Designing a minibinder against a PRC-barrel domain

The chosen site on this Clostridiaceae PRC-barrel domain-containing protein mixes hydrophobic side chains with charged loops and strand backbone. A binder had to cover the nonpolar surface without leaving polar groups buried and unpaired. All structures and effects on binding came from a prediction model's assessment of the interface, not from measurement.

Target sequence: MGIRLSEILDLEIVNIYNGYKYGYIGDSELVFNKKTGEIVNVLVEDDKGRLLFFKGRDFIEIPWNTKIKIGEKTLIIDYKE

Starting 93-residue binder: DNVALVVFVELEDGDLLRVSVKDLVEAVEEMMKGVDVDPEIGLPLALFAFNLLDAIQENASKKKKEDIEQLKKEVKELIKILKKKVEAEKKRQ

Structure prediction before any mutation:
Amino acid sequence: MGIRLSEILDLEIVNIYNGYKYGYIGDSELVFNKKTGEIVNVLVEDDKGRLLFFKGRDFIEIPWNTKIKIGEKTLIIDYKE
Amino acid sequence: DNVALVVFVELEDGDLLRVSVKDLVEAVEEMMKGVDVDPEIGLPLALFAFNLLDAIQENASKKKKEDIEQLKKEVKELIKILKKKVEAEKKRQ
Repeated sequence: MGIRLSEILDLEIVNIYNGYKYGYIGDSELVFNKKTGEIVNVLVEDDKGRLLFFKGRDFIEIPWNTKIKIGEKTLIIDYKE
Repeated sequence: DNVALVVFVELEDGDLLRVSVKDLVEAVEEMMKGVDVDPEIGLPLALFAFNLLDAIQENASKKKKEDIEQLKKEVKELIKILKKKVEAEKKRQ
């Protein structure tokens, strides 16, 4: 049985700098370069994102260049907030 | 209504797009099944998918690396198709 692309949605974003868990990549948004596909930022919203009526949801902007490692179930970043 | 045909993207700085990761993955999976998408939208999504798979593969187990390699080949073929469609549309303009 092969791997599906949708399995990447289950990677949990963990900051090694402070041990904080930002949630899963599948609940995030990405900013990327349309010409190269290079990832620029990951936008992680807080737990209050159920209020879709208001478009101005709060996001934490995590630069992709803080990525250290992508493991089996975890995206590890080193983000100094 | 096909959910994969409607992808919300936001231009931030000319070349930068903002998209839900879930929507992006669903769109790429549908394109690999043969669903037509505007190639100007589809190509950037496929390029991202390839780059992400490449990053995941770097630290994956041997079995997972083989599975990811097969997925990367499928996405690469999609990218080739989308590039040809973008080129063809440019020539018709």

Each step mutated the template, the best binder up to that point.

Step 1. Leu16Ile, in the binder's second strand, left predicted binding about the same. Leucine had touched target Val31 and Asn33, whereas isoleucine reached only Val31, and binder Asp15 lost its salt bridge to target Lys35. Those contacts seemed dispensable. The template was unchanged.

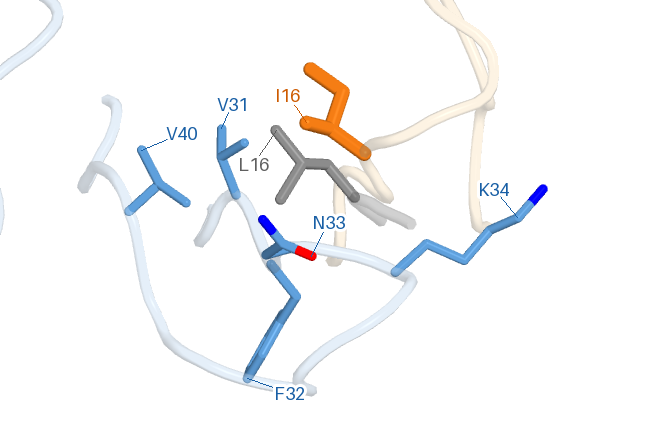
Leu16Ile near target Val31, Phe32 and Asn33, with the old side chain gray, the new one orange and target residues blue. Dashes in these pictures mark polar contacts in a single prediction; the description keeps to bonds found in a majority of the models.

Step 2. Leu24Pro and Val28Glu in the first helix, with Phe48Arg and Leu52Gln in the second, ranked far worse. The original residues had covered target Leu5, Ile8, Leu30, Phe32 and Ile39, and the variant could not be placed reliably. A helix-breaking proline and polar groups facing hydrophobic surface were all plausible causes. None was kept.

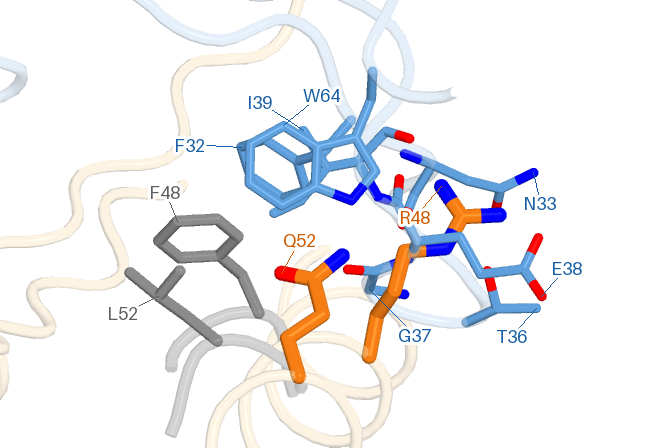
Leu52Gln and Phe48Arg, overlaid on the earlier pose, near target Phe32, Ile39 and Trp64.

Step 3. With Pro44Gln, in the second helix, the binder was predicted to bind more tightly. Proline had rested against target Phe32, while glutamine only grazed target Lys34, so its own contacts did not explain the gain. Removing proline may have relaxed the helix, further along which Asn59 gained a hydrogen bond to target Lys67. This became the template.

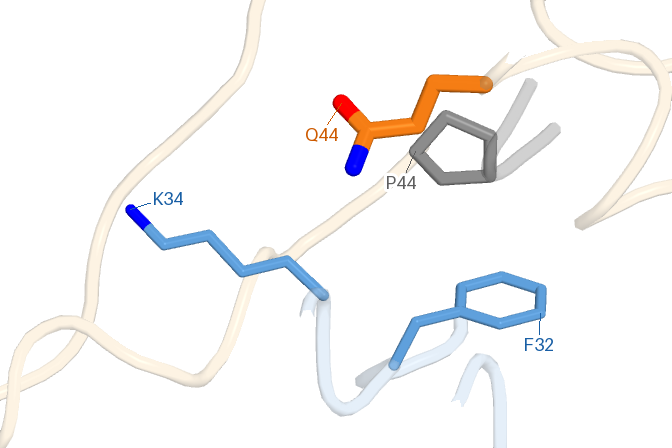
Pro44Gln beside target Phe32 and Lys34.

Step 4. Arg18Lys in the second strand and Asn51Arg in the second helix made no appreciable difference to the ranking. Lysine preserved the salt bridge to target Glu29. Arg51 retained asparagine's hydrogen bond to the backbone of target Gly37, added another at Thr36 and touched Phe32, with no net benefit. Neither was carried forward.

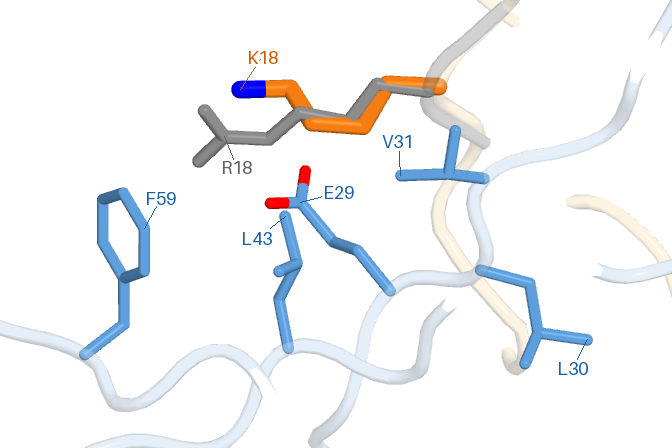
Arg18Lys near target Glu29, Val31 and Leu43.

Step 5. The modelled interaction got stronger with Asp15Lys in the second strand and Asn59Leu in the second helix. Lys15 kept the backbone pairing with target Lys34 but gave up the salt bridge to Lys35. Leu59 exchanged a hydrogen bond to target Lys67 for packing along the whole stretch from Lys67 to Ile70, retaining the backbone bond to Ile70. Leucine plausibly suited these isoleucines and lysine stems, though the pair could not be separated here. Both entered the template.

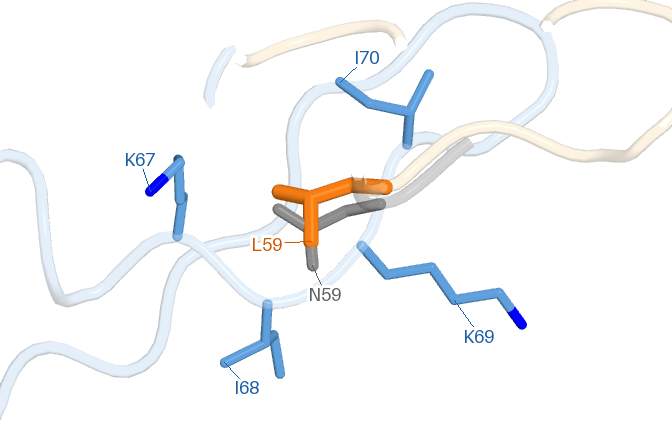
Asn59Leu against target Lys67, Ile68, Lys69 and Ile70.

Step 6. Leu59Ile, together with Asp67Glu in the third helix, ranked level with the template. Isoleucine reproduced leucine's contacts, and glutamate lay against target Ile3 as aspartate had. Both conservative changes appeared tolerated, but neither was adopted.

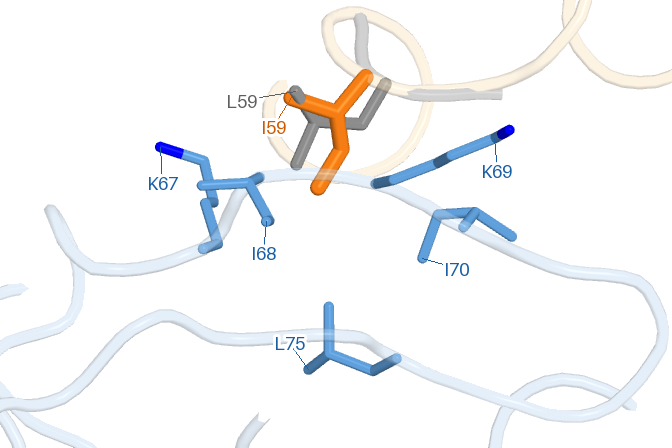
Leu59Ile alongside target Lys67 to Ile70.

Step 7. Phe48Val, in the second helix, was expected to leave affinity much as it was. The ring had touched target Phe32 and Gly37, and valine touched Phe32 and Ile39. Binder Phe8 and Leu17 moved into contact with target Phe32 as Leu24 withdrew, suggesting that neighbours compensated for the smaller side chain. The template stood.

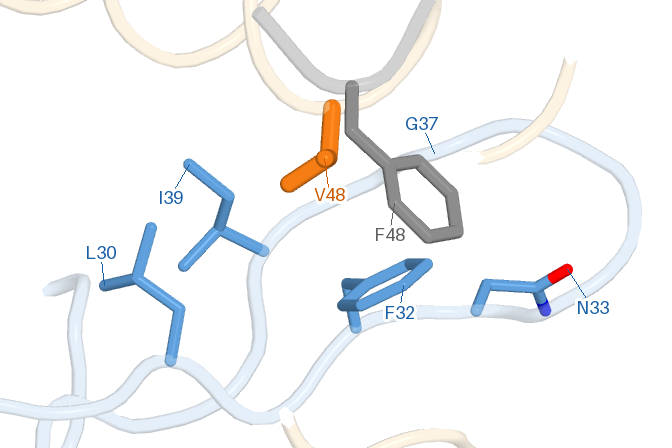
Phe48Val near target Phe32, Gly37 and Ile39.

Step 8. Lys22Arg in the first helix, plus Gln44Tyr, Phe48Val and Ala55Asp in the second, was expected to enhance affinity. Where lysine had made only glancing contact, Arg22 formed a salt bridge with target Asp27. Tyr44 settled against target Lys34, and Val48 again met Phe32 and Ile39. Asp55 added a hydrogen bond to target Trp64, which alanine had merely touched, and reached Lys67. Since Phe48Val alone had been neutral, the gain probably involved the other three, in unknown shares. All four joined the template.

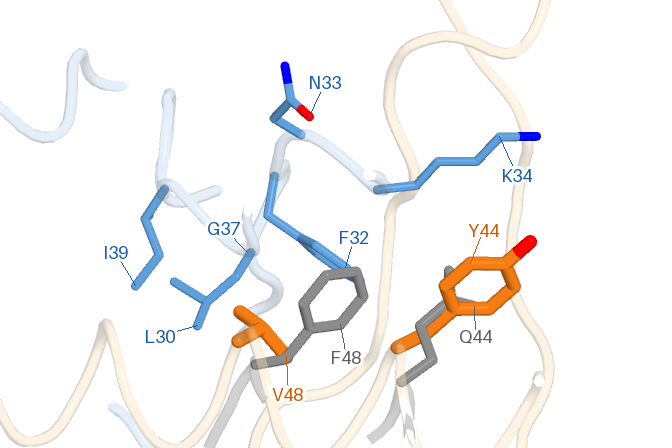
Phe48Val and Gln44Tyr near target Phe32, Lys34 and Ile39.

Step 9. Leu59Asn produced a binder predicted to bind more weakly. Asparagine touched only target Lys69, losing the rest of leucine's packing and the backbone bond to Ile70, and binder Ala60 also left that residue. This lone reversal supported a role for leucine in the gain at step 5. Leucine stayed.

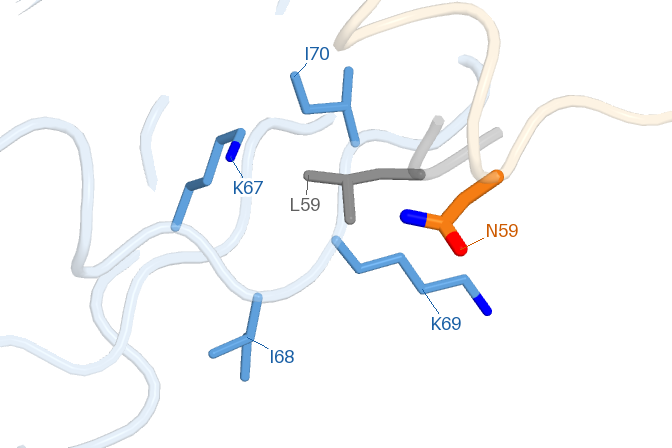
Leu59Asn beside target Lys67 to Ile70.

Step 10. Leu53Phe, in the second helix, made the modelled interaction much weaker. Leucine had nestled against target Leu5 and Ile8, but phenylalanine found no stable partner. The pose shifted, and binder Val28 and Glu29 lost their packing against target Leu5. The ring was probably too bulky for this spot, and it was dropped.

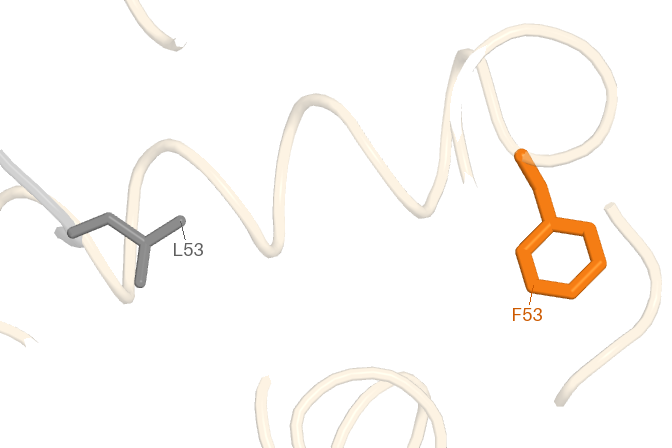
Leu53Phe, with the old binder superimposed on the new pose and no target residue near enough to draw.

Step 11. Leu59Gln, combined with Leu71Glu in the third helix, ranked worse. Glutamine kept the backbone bond to target Ile70 but lost contact with Lys67. Glu71 gained a hydrogen bond to the backbone of target Leu5 while giving up leucine's contact with Ile3. Either polar replacement could have covered the nonpolar surface less well. The template was retained.

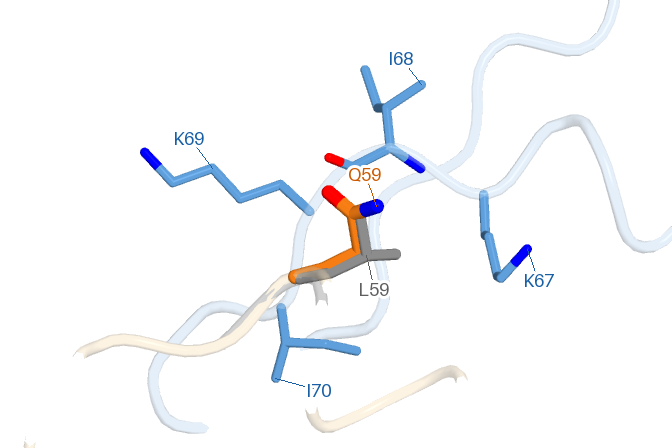
Leu59Gln next to target Lys67 to Ile70.

Step 12. A weaker binder was expected from Arg18Gln with Leu59Tyr. Gln18 reduced the salt bridge with target Glu29 to a hydrogen bond and no longer reached Leu43. Tyrosine still spanned target Lys67 to Ile70 but lacked the backbone bond, and binder Ala60 lost Ile70. The lost charge, the larger ring or both may have been responsible, and both mutations were discarded.

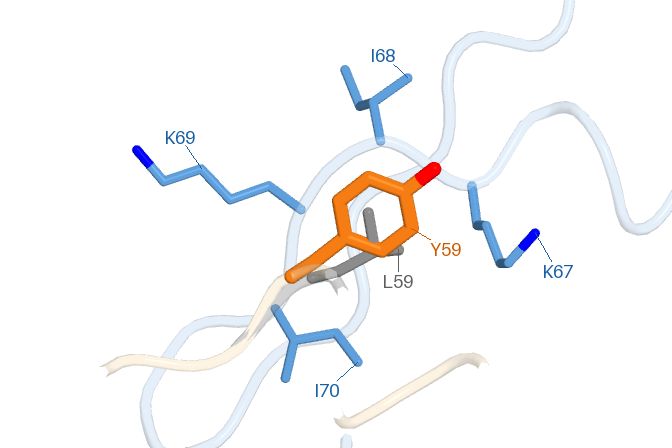
Leu59Tyr along target Lys67 to Ile70.

Step 13. Leu17Ile, Val19Phe, Val28Lys and Leu47Phe together ranked far below the template. Binder Leu17 and Val19 had paired with the backbone of target Phe32 and Leu30 and flanked the Phe32 ring, while Val28 met target Leu5 and Leu47 met Thr36. No trustworthy pose emerged, so crowding at the strand and a charge beside target Leu5 remained conjectures. The set was abandoned.

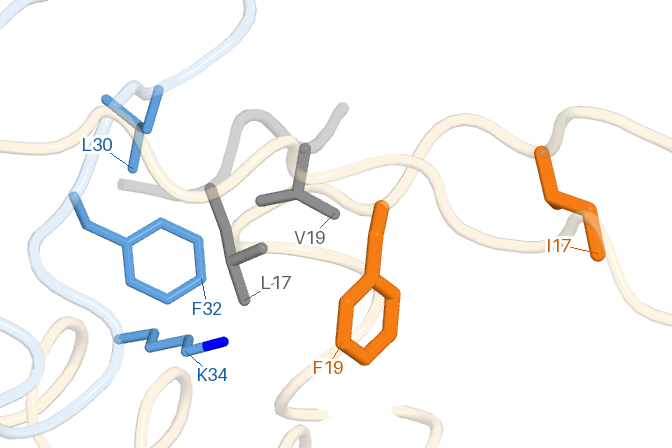
Leu17Ile and Val19Phe, overlaid on the earlier pose, near target Leu30, Phe32 and Lys34.

Step 14. Leu52His with Leu71Val was expected to reduce affinity sharply. Leu52 had sat among target Leu30, Ile39 and Trp64, and histidine traded Leu30 for Ile8. The shorter Val71 kept target Ile3 and Leu5 but lost Arg4. A polar ring in a hydrophobic hollow was a likely cost, though valine may have contributed. Both leucines stayed.

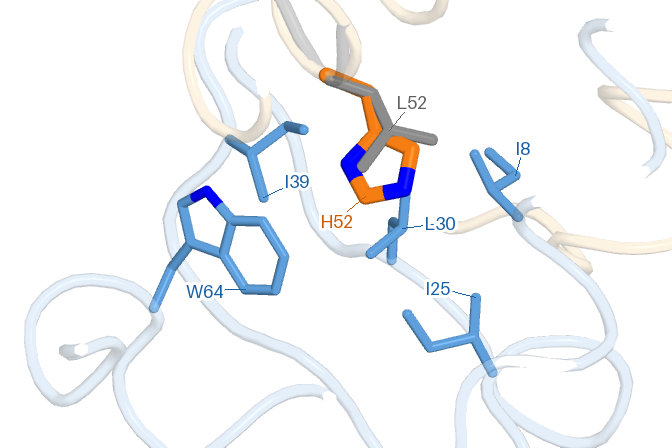
Leu52His among target Ile8, Leu30, Ile39 and Trp64.

Step 15. Predicted binding hardly moved with Ser20Phe, in the second strand. Serine had brushed target Ser28 and Glu29, and phenylalanine leaned on Glu29. An acidic neighbour presumably offered the ring little to bury. The mutation was not taken up.

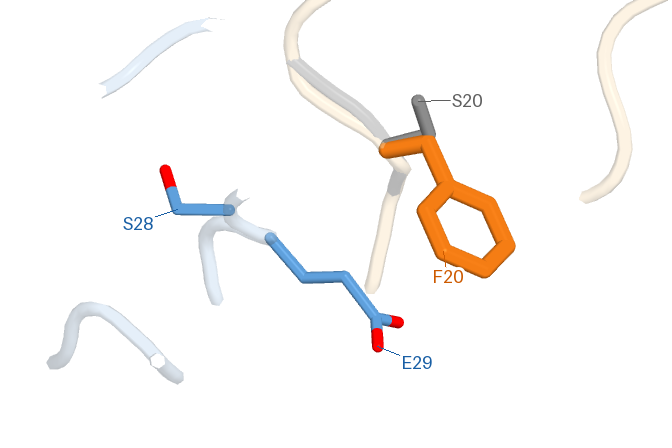
Ser20Phe beside target Ser28 and Glu29.

Step 16. Under Arg18Thr, Val48Phe, Asp55Phe and Ile56Lys, the modelled interaction became far weaker. Thr18 replaced the salt bridge to target Glu29 with hydrogen bonds, and Phe48 swapped target Phe32 for Leu30. Phe55 reached target Ile70 and Leu75 but lost the hydrogen bond to Trp64. Lys56 left isoleucine's place between target Ile8 and Ile70 for a salt bridge with Glu7. That lost packing was one plausible cause among several. The template did not change.

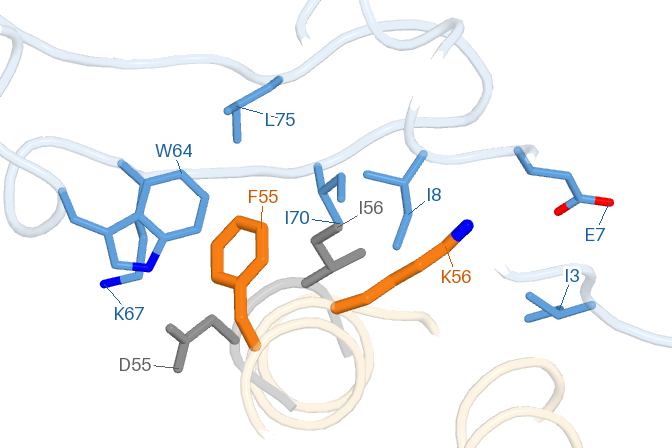
Asp55Phe and Ile56Lys near target Glu7, Ile8, Trp64 and Ile70.

Step 17. Lys15Asp and Val48Phe ranked about the same as the template. Asp15 recovered the salt bridge to target Lys35. Phe48 touched target Phe32 and Gly37 rather than Phe32 and Ile39, and binder Leu24 returned to Phe32 as Phe8, Leu16 and Leu17 lost it. Both positions appeared to tolerate either residue, and the reversals were not kept.

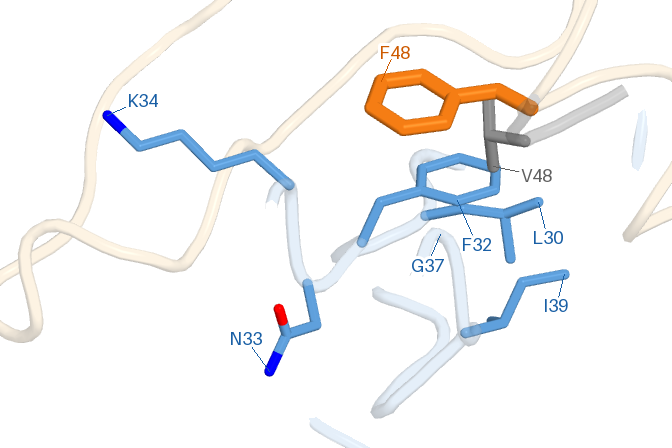
Val48Phe near target Phe32, Gly37 and Ile39.

The best design was the template from step 8, which ranked far better than the start and had a confidently predicted interface. Its net mutations were Asp15Lys, Lys22Arg, Pro44Tyr, Phe48Val, Ala55Asp and Asn59Leu.

Final binder: DNVALVVFVELEDGKLLRVSVRDLVEAVEEMMKGVDVDPEIGLYLALVAFNLLDDIQELASKKKKEDIEQLKKEVKELIKILKKKVEAEKKRQ

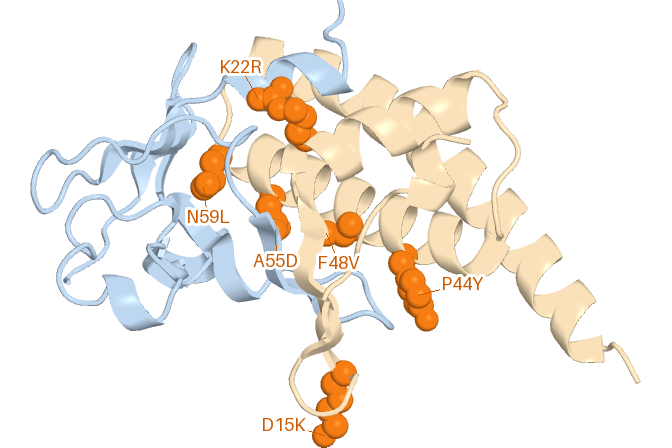
The final complex, with the target pale blue, the binder pale orange and side chains that differ from the start as orange spheres.

For this target, the predictions favored a binder strand paired with the target backbone from Leu30 to Lys34, backed by helices presenting aliphatic side chains. The clearest preferences were at binder position 53, for leucine over phenylalanine against target Leu5 and Ile8, and position 59, for leucine or isoleucine along target Lys67 to Ile70. Binder Leu17, Val19, Val28, Leu52, Ile56 and Leu71 also carried the hydrophobic interface, though they were changed only in combinations.

Around that core, the favored design placed a positive charge at position 18 for target Glu29, Arg22 by target Asp27, Tyr44 against target Lys34 and Asp55 by target Trp64, none tested alone. Binder positions 15, 16, 20 and 48 accepted modest changes or alternative side chains, although arginine at 48 appeared in a variant that ranked far worse. The predictions argued against proline at 44, extra bulk at 53, asparagine at 59 and, less certainly, polar or charged groups in place of the core's hydrophobic residues.